Recognition of a helix-turn-helix DNA binding domain protein by a minibinder

The site on this helix-turn-helix DNA binding domain protein posed a problem of mixed chemistry. Its largely helical surface set tryptophan, phenylalanine, tyrosine and histidine rings among amides and charged side chains. A partner had to cover the nonpolar faces while leaving the polar groups either paired or in water. Variants of a 76-residue minibinder were ranked against this site, each carrying one change from the baseline, the best design up to that step. All structures and outcomes were computed predictions, and none came from an assay.

Target sequence: MKLQNAAALAIVAVGAASLVQRERHQQQQNQVAVTQNQLEWLRHLTTHPDFAQLWKPEDLTVDEYIKLMHVNGLLCALSLRHRLGVLRGRPLRHCANWVMKHEYGRKYWERFGSYRVEEADVDGTAIAFNDAMSAAYDHERPCTTS

Starting binder sequence: QSVKELREAAKKSDGALMKFNKVMTDLFGHISQRSAEAGLSEDKVDQIRFEVILNAPGMSYEEAIKFIDELVEKYK

Here is the predicted structure of the unmutated complex.
Amino acid sequence: MKLQNAAALAIVAVGAASLVQRERHQQQQNQVAVTQNQLEWLRHLTTHPDFAQLWKPEDLTVDEYIKLMHVNGLLCALSLRHRLGVLRGRPLRHCANWVMKHEYGRKYWERFGSYRVEEADVDGTAIAFNDAMSAAYDHERPCTTS
Amino acid sequence: QSVKELREAAKKSDGALMKFNKVMTDLFGHISQRSAEAGLSEDKVDQIRFEVILNAPGMSYEEAIKFIDELVEKYK
């Protein structure tokens, strides 16, 4: 391979790597923005009981719905931290176990977990987060007594 | 499917409820984008959010988008 051809390949390789990194940063920025909008919506819902009353499922009280939506917001924040790479491995398992120790953490996952799993589709990062939450749910399962 | 129809479905279906939350998230994203472009103060942005929460249930998604755009112009 002539020296000119090797230099051209190196320039193309650097250009391709730069495009991949730029796309990754744009996707992270988009995920932060989506999460911020979701948390802002949930903040309005959970801090105004009259809005919660308007929007709650028929089978829940306002108080129950607000608690579930607080867990929803918590999971959105944890999911973002996981996607950004600042919450993985043992710290992720610890946070997931902590969520599933709480009554409404467990109730949220029982009611909405399957929807979050379905929504992940082929998103490997979302699948990994949901697997951690499901594993924590199973690990922290209350003892069943007669 | 209108926001109204999705809200009513959400009372009876957890899947529809999750889709409804996504629609409201998207509407809040539109509010934030248009308000930033227009230079609105946060107090005005919050007012638009409240008006959308109260009025979107009677609208299609496209009507809600138009309603937001009109509110942004109003508070400009």

In the starting model, the binder's second helix ran from target Arg111, Phe112 and Tyr115, past Trp41, to Asn37 and Gln38. Its third helix lay against target Glu40, Arg43, His44 and Phe51, and its first helix reached target Trp55 and Glu58.

1. The consequence of T25S was that predicted binding was essentially preserved. Binder Thr25, in the second helix, had rested against target Asn37 and Gln38. Serine gave up the Asn37 contact, stayed against Gln38 and formed a hydrogen bond to that residue's backbone. The new polar interaction may have offset the loss of threonine's methyl group. The starting design remained the baseline.

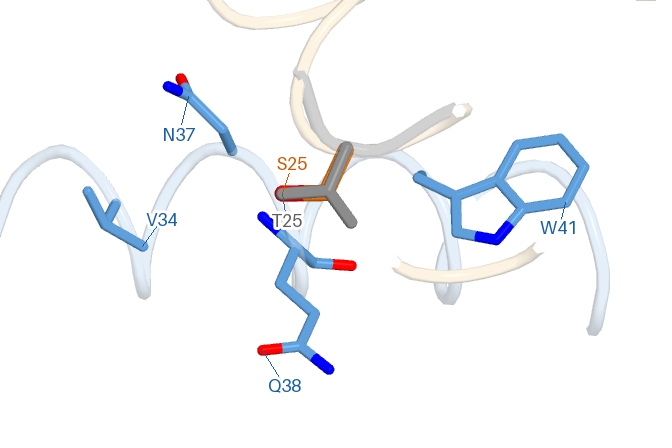
T25S beside target Val34, Asn37, Gln38 and Trp41, with the old side chain in gray, the new one in orange and target residues in blue. Throughout, dashed lines are the polar contacts of just the one model drawn; the description keeps to bonds found in a majority of the models.

2. When G29D was introduced into the baseline, predicted binding declined. Binder Gly29, one turn farther along the second helix, had only grazed target Asn37. The aspartate variant could not be placed reliably, so no contacts explained the loss. One possibility was that a carboxylate at this edge shed some of its water without finding a positive partner. Glycine was retained.

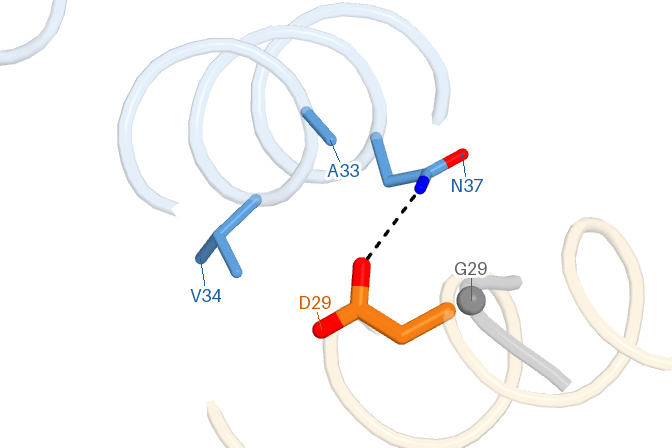
G29D with target Ala33, Val34 and Asn37.

3. The predicted affinity of the D14W variant, set against the baseline, came out behind. Near the start of the second helix, binder Asp14 had lain against target Arg111 and Phe112 and formed a salt bridge with the arginine. No dependable arrangement emerged for tryptophan. Its large indole ring may have been hard to accommodate beside those target side chains, although this was an inference from size alone. The change was dropped.

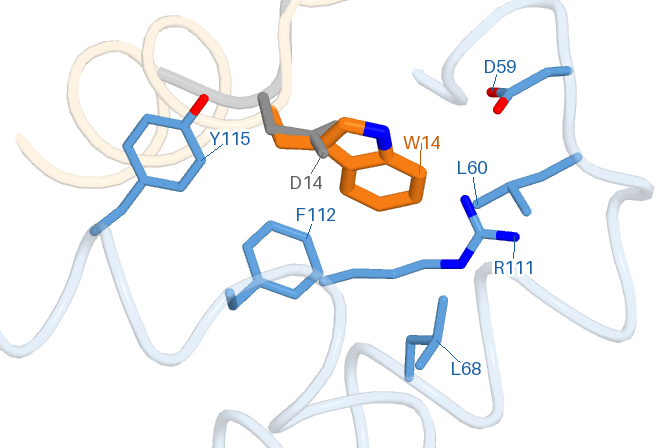
D14W with nearby target residues, including Arg111, Phe112 and Tyr115.

4. The binder bearing M24Y was predicted to hold the target less well than the baseline. Binder Met24, in the middle of the second helix, had leaned on target Trp41. Methionine can bend to follow an indole face, whereas tyrosine brings a rigid ring and a hydroxyl that needs a partner. A poorer fit was therefore plausible, but the variant's geometry was too uncertain to show one. Methionine stayed.

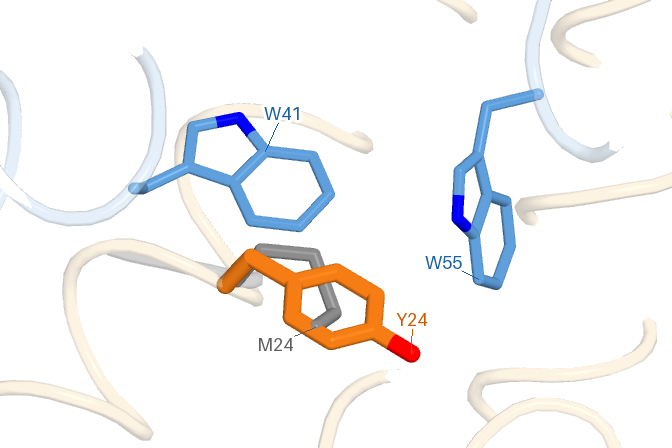
M24Y with target Trp41 and Trp55.

5. The change D14P strengthened predicted binding. Proline forfeited the salt bridge to target Arg111, yet remained against Arg111 and Phe112 and also reached target Tyr115, which binder Met18 ceased to touch. The charge pair was evidently dispensable. Proline's compact nonpolar ring probably suited these aromatic neighbors better than either aspartate or the bulky tryptophan of step 3, and its constrained backbone is generally well tolerated at the beginning of a helix. D14P entered the baseline.

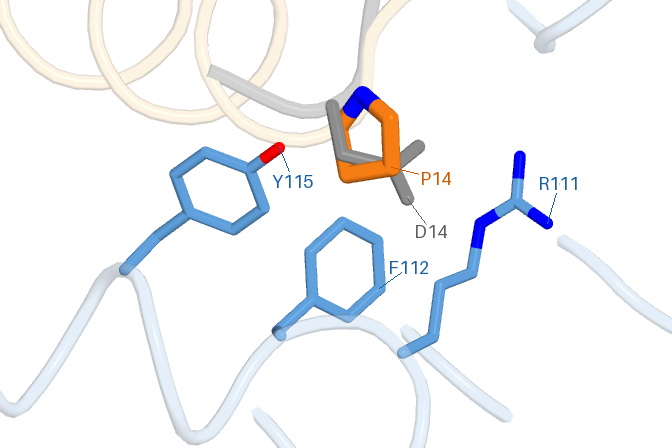
D14P with target Arg111, Phe112 and Tyr115.

6. When F20A was introduced into this baseline, computed binding improved greatly. Binder Phe20, in the second helix, had contacted target Trp41 and Trp55, while alanine touched only Trp55. Elsewhere, binder Met24 gained contact with target Trp55, and binder Met18 returned to target Tyr115. The phenyl ring may have obstructed close approach to the tryptophans, so that removing it let the rest of the helix settle. A side chain could thus make hydrophobic contacts and still be a liability. F20A was carried forward with D14P.

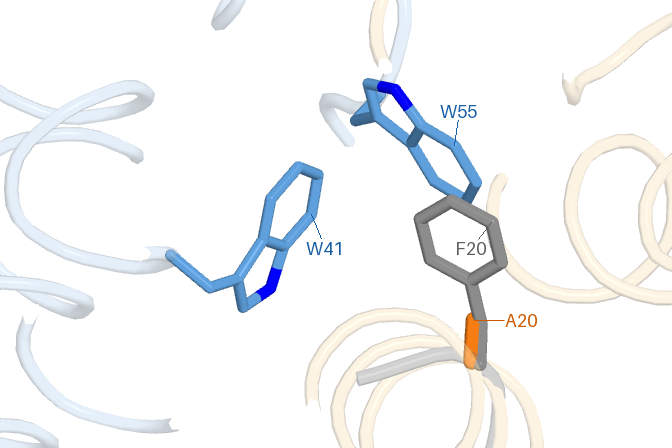
F20A with target Trp41 and Trp55.

7. Set against the baseline, the F50K variant came out ahead in predicted affinity. Binder Phe50, in the third helix, had met target His44, His48 and Phe51. Lysine kept only the Phe51 contact, while Pro57 in the binder's loop gained one with target Leu54. Lysine can lay its methylene groups against a ring and leave its charged tip in water, which may have suited this partly polar patch better than a rigid phenyl group did. The baseline became D14P+F20A+F50K.

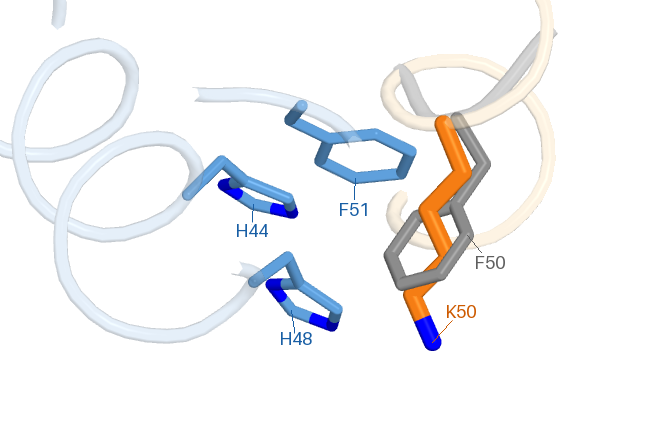
F50K with target His44, His48 and Phe51.

8. The binder bearing M18L was expected to bind about as well as the baseline. Binder Met18, in the second helix, by now lay against target Phe112, Tyr115 and Arg116. Leucine kept the aromatic contacts and exchanged Arg116 for target Glu119. Either nonpolar side chain seemed able to cover the rings adequately, and methionine was left in place.

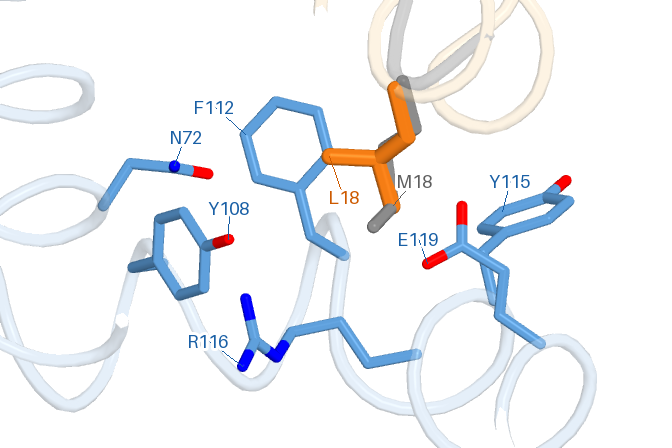
M18L with nearby target residues, including Phe112, Tyr115, Arg116 and Glu119.

9. The change R49Y left predicted binding much as it was. Binder Arg49, in the third helix, had contacted target Glu40 and His44, forming a salt bridge with the glutamate. Tyrosine covered the same residues without the charge pair. Binder Phe28 picked up target His44, and binder Pro57 lost target Leu54. Either the salt bridge contributed little, as is common near solvent, or the altered packing made up for it. Arginine was kept.

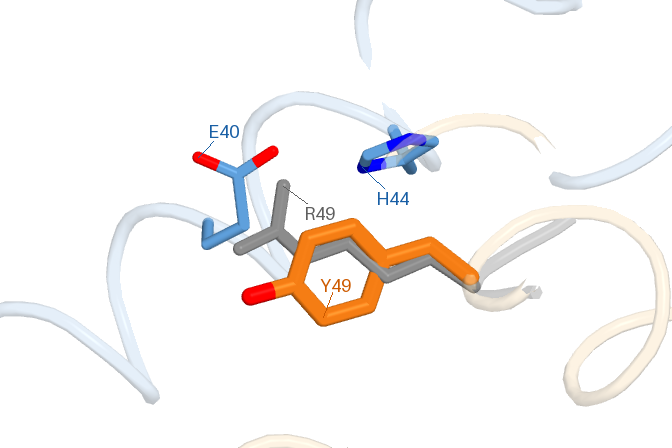
R49Y with target Glu40 and His44.

10. When L54R was introduced, modelled binding held steady. Binder Leu54, late in the third helix, had rested on target Phe51, and arginine did likewise. The hydrocarbon portion of arginine presumably stood in for leucine while its guanidinium group remained hydrated. With no clear advantage, the change was not adopted.

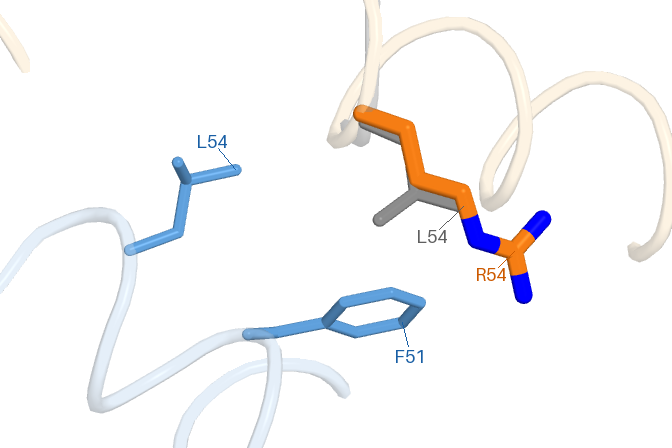
Binder L54R with target Phe51 and Leu54.

11. The predicted affinity of the G29Y variant came out roughly even with the baseline. Where binder Gly29 had scarcely reached target Asn37, tyrosine lay against it, and binder Phe28 did so too. Binder Pro57, however, parted from target Leu54. Position 29 evidently had room for a large ring, suggesting that aspartate's difficulty in step 2 arose from charge more than size. The baseline kept glycine.

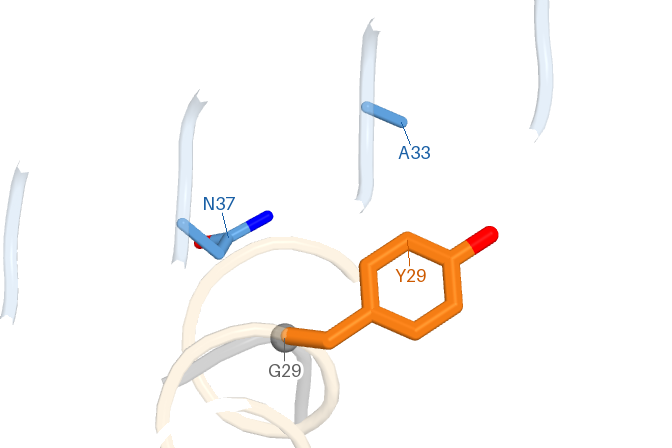
G29Y with target Ala33 and Asn37.

12. The binder bearing K50L was predicted to hold the target far less well than the baseline. Leucine touched target Phe51 just as binder Lys50 had, so the contacts did not account for the large loss. Since lysine outranked both phenylalanine and leucine here, its charge or its slender, flexible chain may have mattered more than hydrophobicity. Lysine was retained.

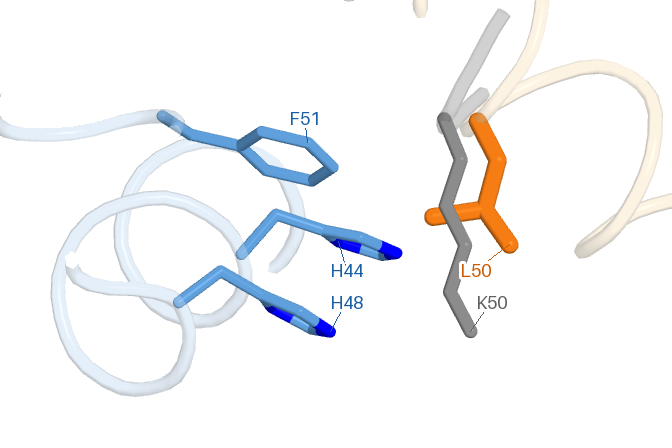
K50L with target His44, His48 and Phe51.

13. The consequence of I53Y was greatly weakened binding in the prediction. Binder Ile53, in the third helix, had nestled among target Trp41, His44 and Phe51. Tyrosine kept these neighbors and extended to target Leu45 and Trp55. At the same time, target Leu54 lost both its backbone hydrogen bond from binder Arg7 and its contact with binder Pro57. The larger ring probably acted as a wedge, gaining local contacts while disturbing the wider fit. Isoleucine stayed.

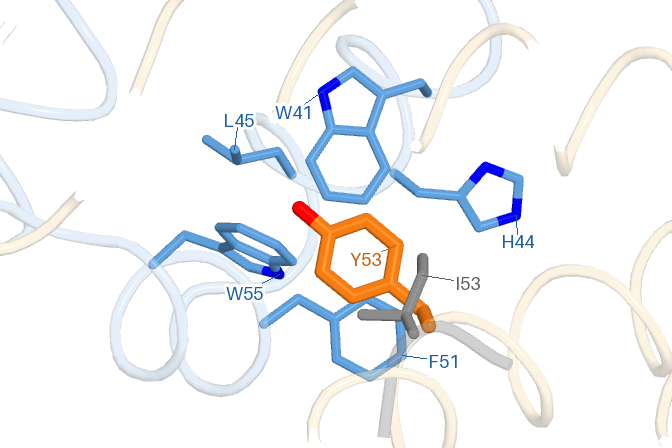
I53Y with target Trp41, His44, Leu45, Phe51 and Trp55.

14. With G15S introduced into the baseline, predicted binding hardly moved. Binder Gly15, early in the second helix, had merely brushed target Tyr115. Serine made fuller contact with that ring, and binder Lys19 also reached it, but binder Pro14 no longer did. Coverage of the tyrosine appeared to have been redistributed with little net effect, and the change was set aside.

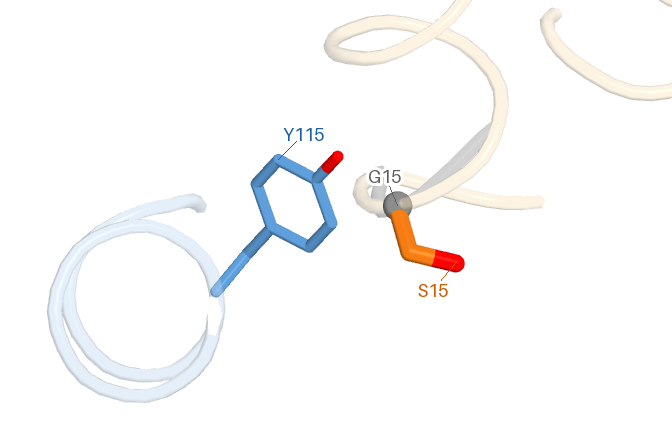
G15S with target Tyr115.

15. The A36K variant came out about level with the baseline in computed affinity. Binder Ala36, toward the far end of the second helix, had no persistent contact with the target, and lysine acquired none. Both residues are comfortable in helices, so a neutral result was reasonable for a position outside the interface. Alanine remained.

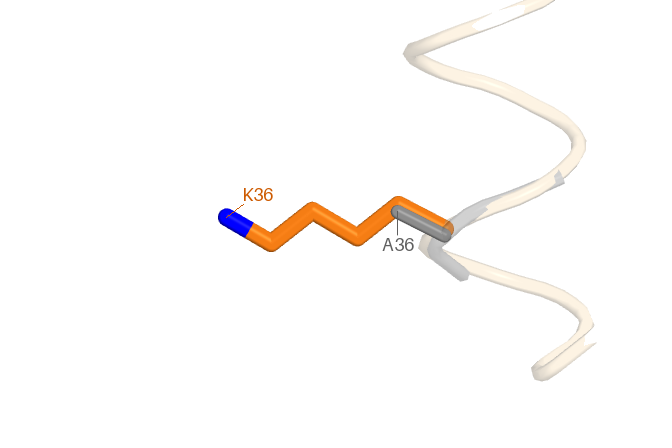
A36K, with no target residue near enough to be drawn.

16. The binder bearing P57W was expected to bind less well than the baseline. Binder Pro57, in the loop after the third helix, had sat against target Leu54 and Trp55. Tryptophan maintained no contact with the target despite its much larger surface. Proline's restricted backbone may have been needed to present the loop to these residues, and it was kept.

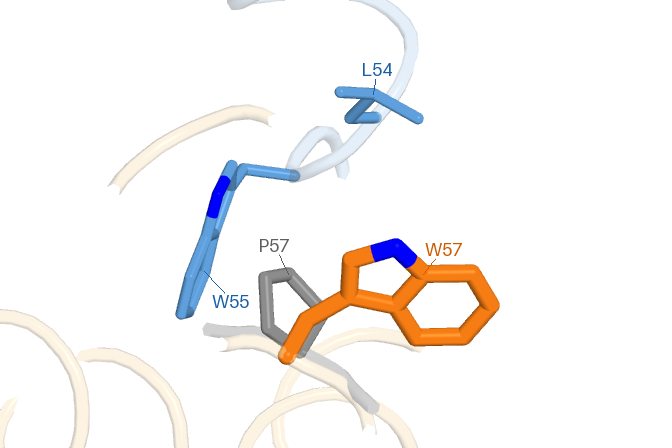
Binder P57W with target Leu54 and Trp55.

17. The change D46E broadly preserved predicted binding. Binder Asp46, in the third helix, had formed a salt bridge with target Arg43 and a hydrogen bond to target His44, while lying near the like charge of target Glu40. Glutamate reproduced this arrangement, and both it and binder Phe28 gained packing against His44. The extra methylene apparently left the balance of attraction and repulsion intact. Aspartate stayed in the baseline.

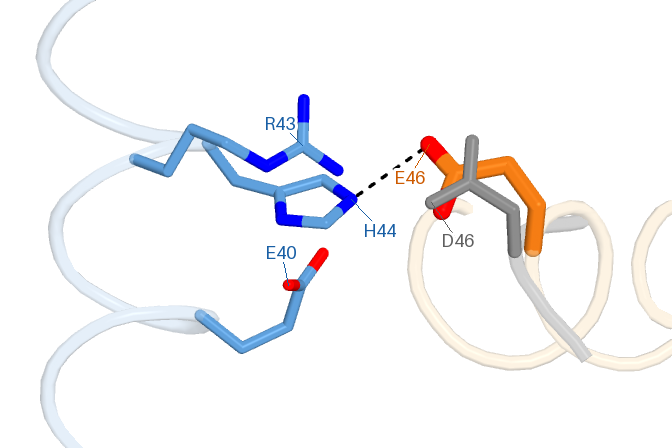
D46E with target Glu40, Arg43 and His44.

18. When P57K was introduced, predicted binding declined. Lysine in the binder's loop retained proline's contact with target Leu54 but lost the one with target Trp55. A flexible, charged replacement had now fallen short along with a large aromatic one, which supported the inference that proline's compact shape or backbone constraint was useful here. The change was rejected.

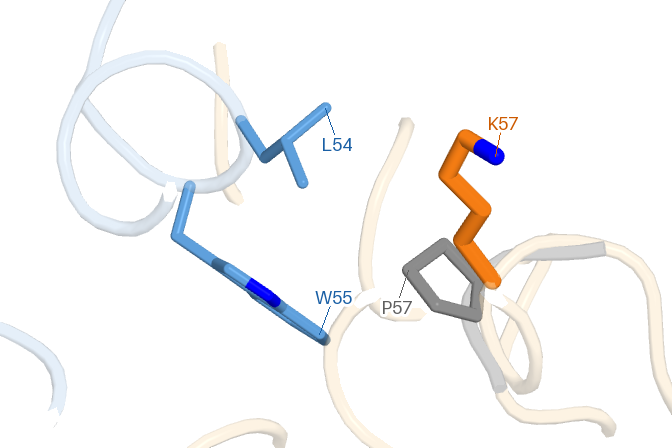
Binder P57K with target Leu54 and Trp55.

19. The predicted affinity of the T25F variant, set against the baseline, came out far behind. Binder Thr25 had contacted target Asn37 and Gln38, whereas phenylalanine met only Gln38. Binder Arg49 also came close to target Arg43, bringing positive charges together. Given that serine had been tolerated, the bulky nonpolar ring probably fitted poorly against the amides and shifted the neighboring interface. Threonine was retained.

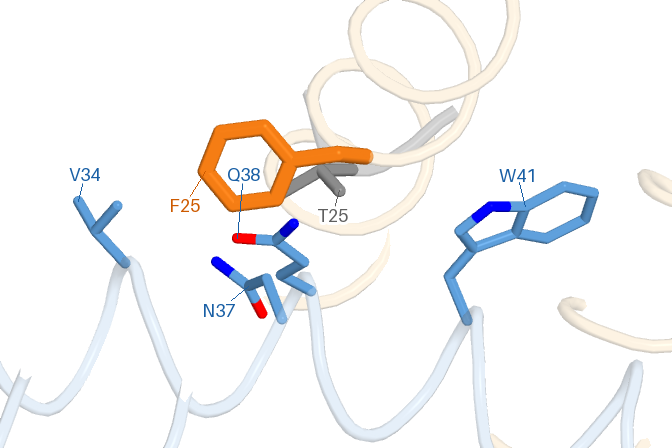
T25F with target Val34, Asn37, Gln38 and Trp41.

The best design of the series was D14P+F20A+F50K. It was predicted to bind far better than the starting design, and its interface was modelled with confidence.

Final binder sequence: QSVKELREAAKKSPGALMKANKVMTDLFGHISQRSAEAGLSEDKVDQIRKEVILNAPGMSYEEAIKFIDELVEKYK

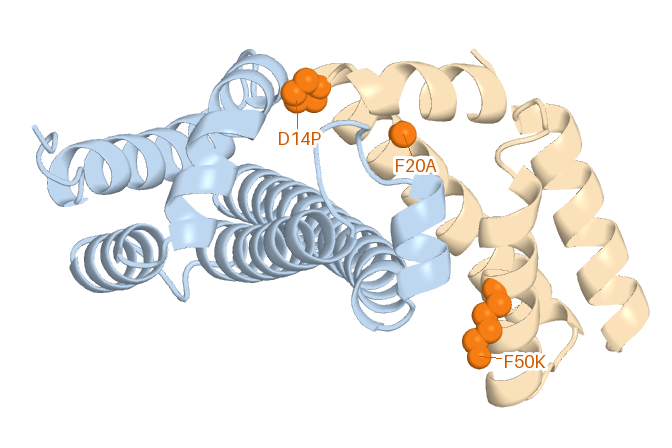
The whole final complex, with the target in pale blue, the binder in pale orange and the side chains changed by D14P+F20A+F50K as orange spheres.

Overall, the predictions favored a binder that met the target's aromatic rings with compact or flexible side chains. At the center, binder Ala20, Met24 and Ile53 together covered target Trp41, His44, Phe51 and Trp55, with binder Asn21 hydrogen bonded to Trp41 and binder Phe28 lying alongside it. The patch around target Phe112 and Tyr115 was best served by proline at binder position 14 and methionine or leucine at 18. Binder position 25 called for a small hydroxyl side chain, 50 for lysine beside target Phe51, and 57 for proline against target Leu54 and Trp55.

Polar interactions surrounded this center. Either acidic residue at binder position 46 paired with target Arg43 and His44. Binder Arg7 and Lys11 hydrogen bonded to the backbone of target Leu54 and Glu58, respectively, and binder Lys22 formed a salt bridge with target Glu119, although no step tested their contributions. Binder positions 15, 36, 49 and 54 accepted the substitutions tried without clear benefit.

The predictions disfavored large aromatic residues at binder positions 14, 20, 24, 25, 53 and 57, as well as phenylalanine or leucine at 50, lysine at 57 and aspartate at 29. What they appeared to reward was a side chain that let its neighbors sit well against the target, even when it touched less of the target itself.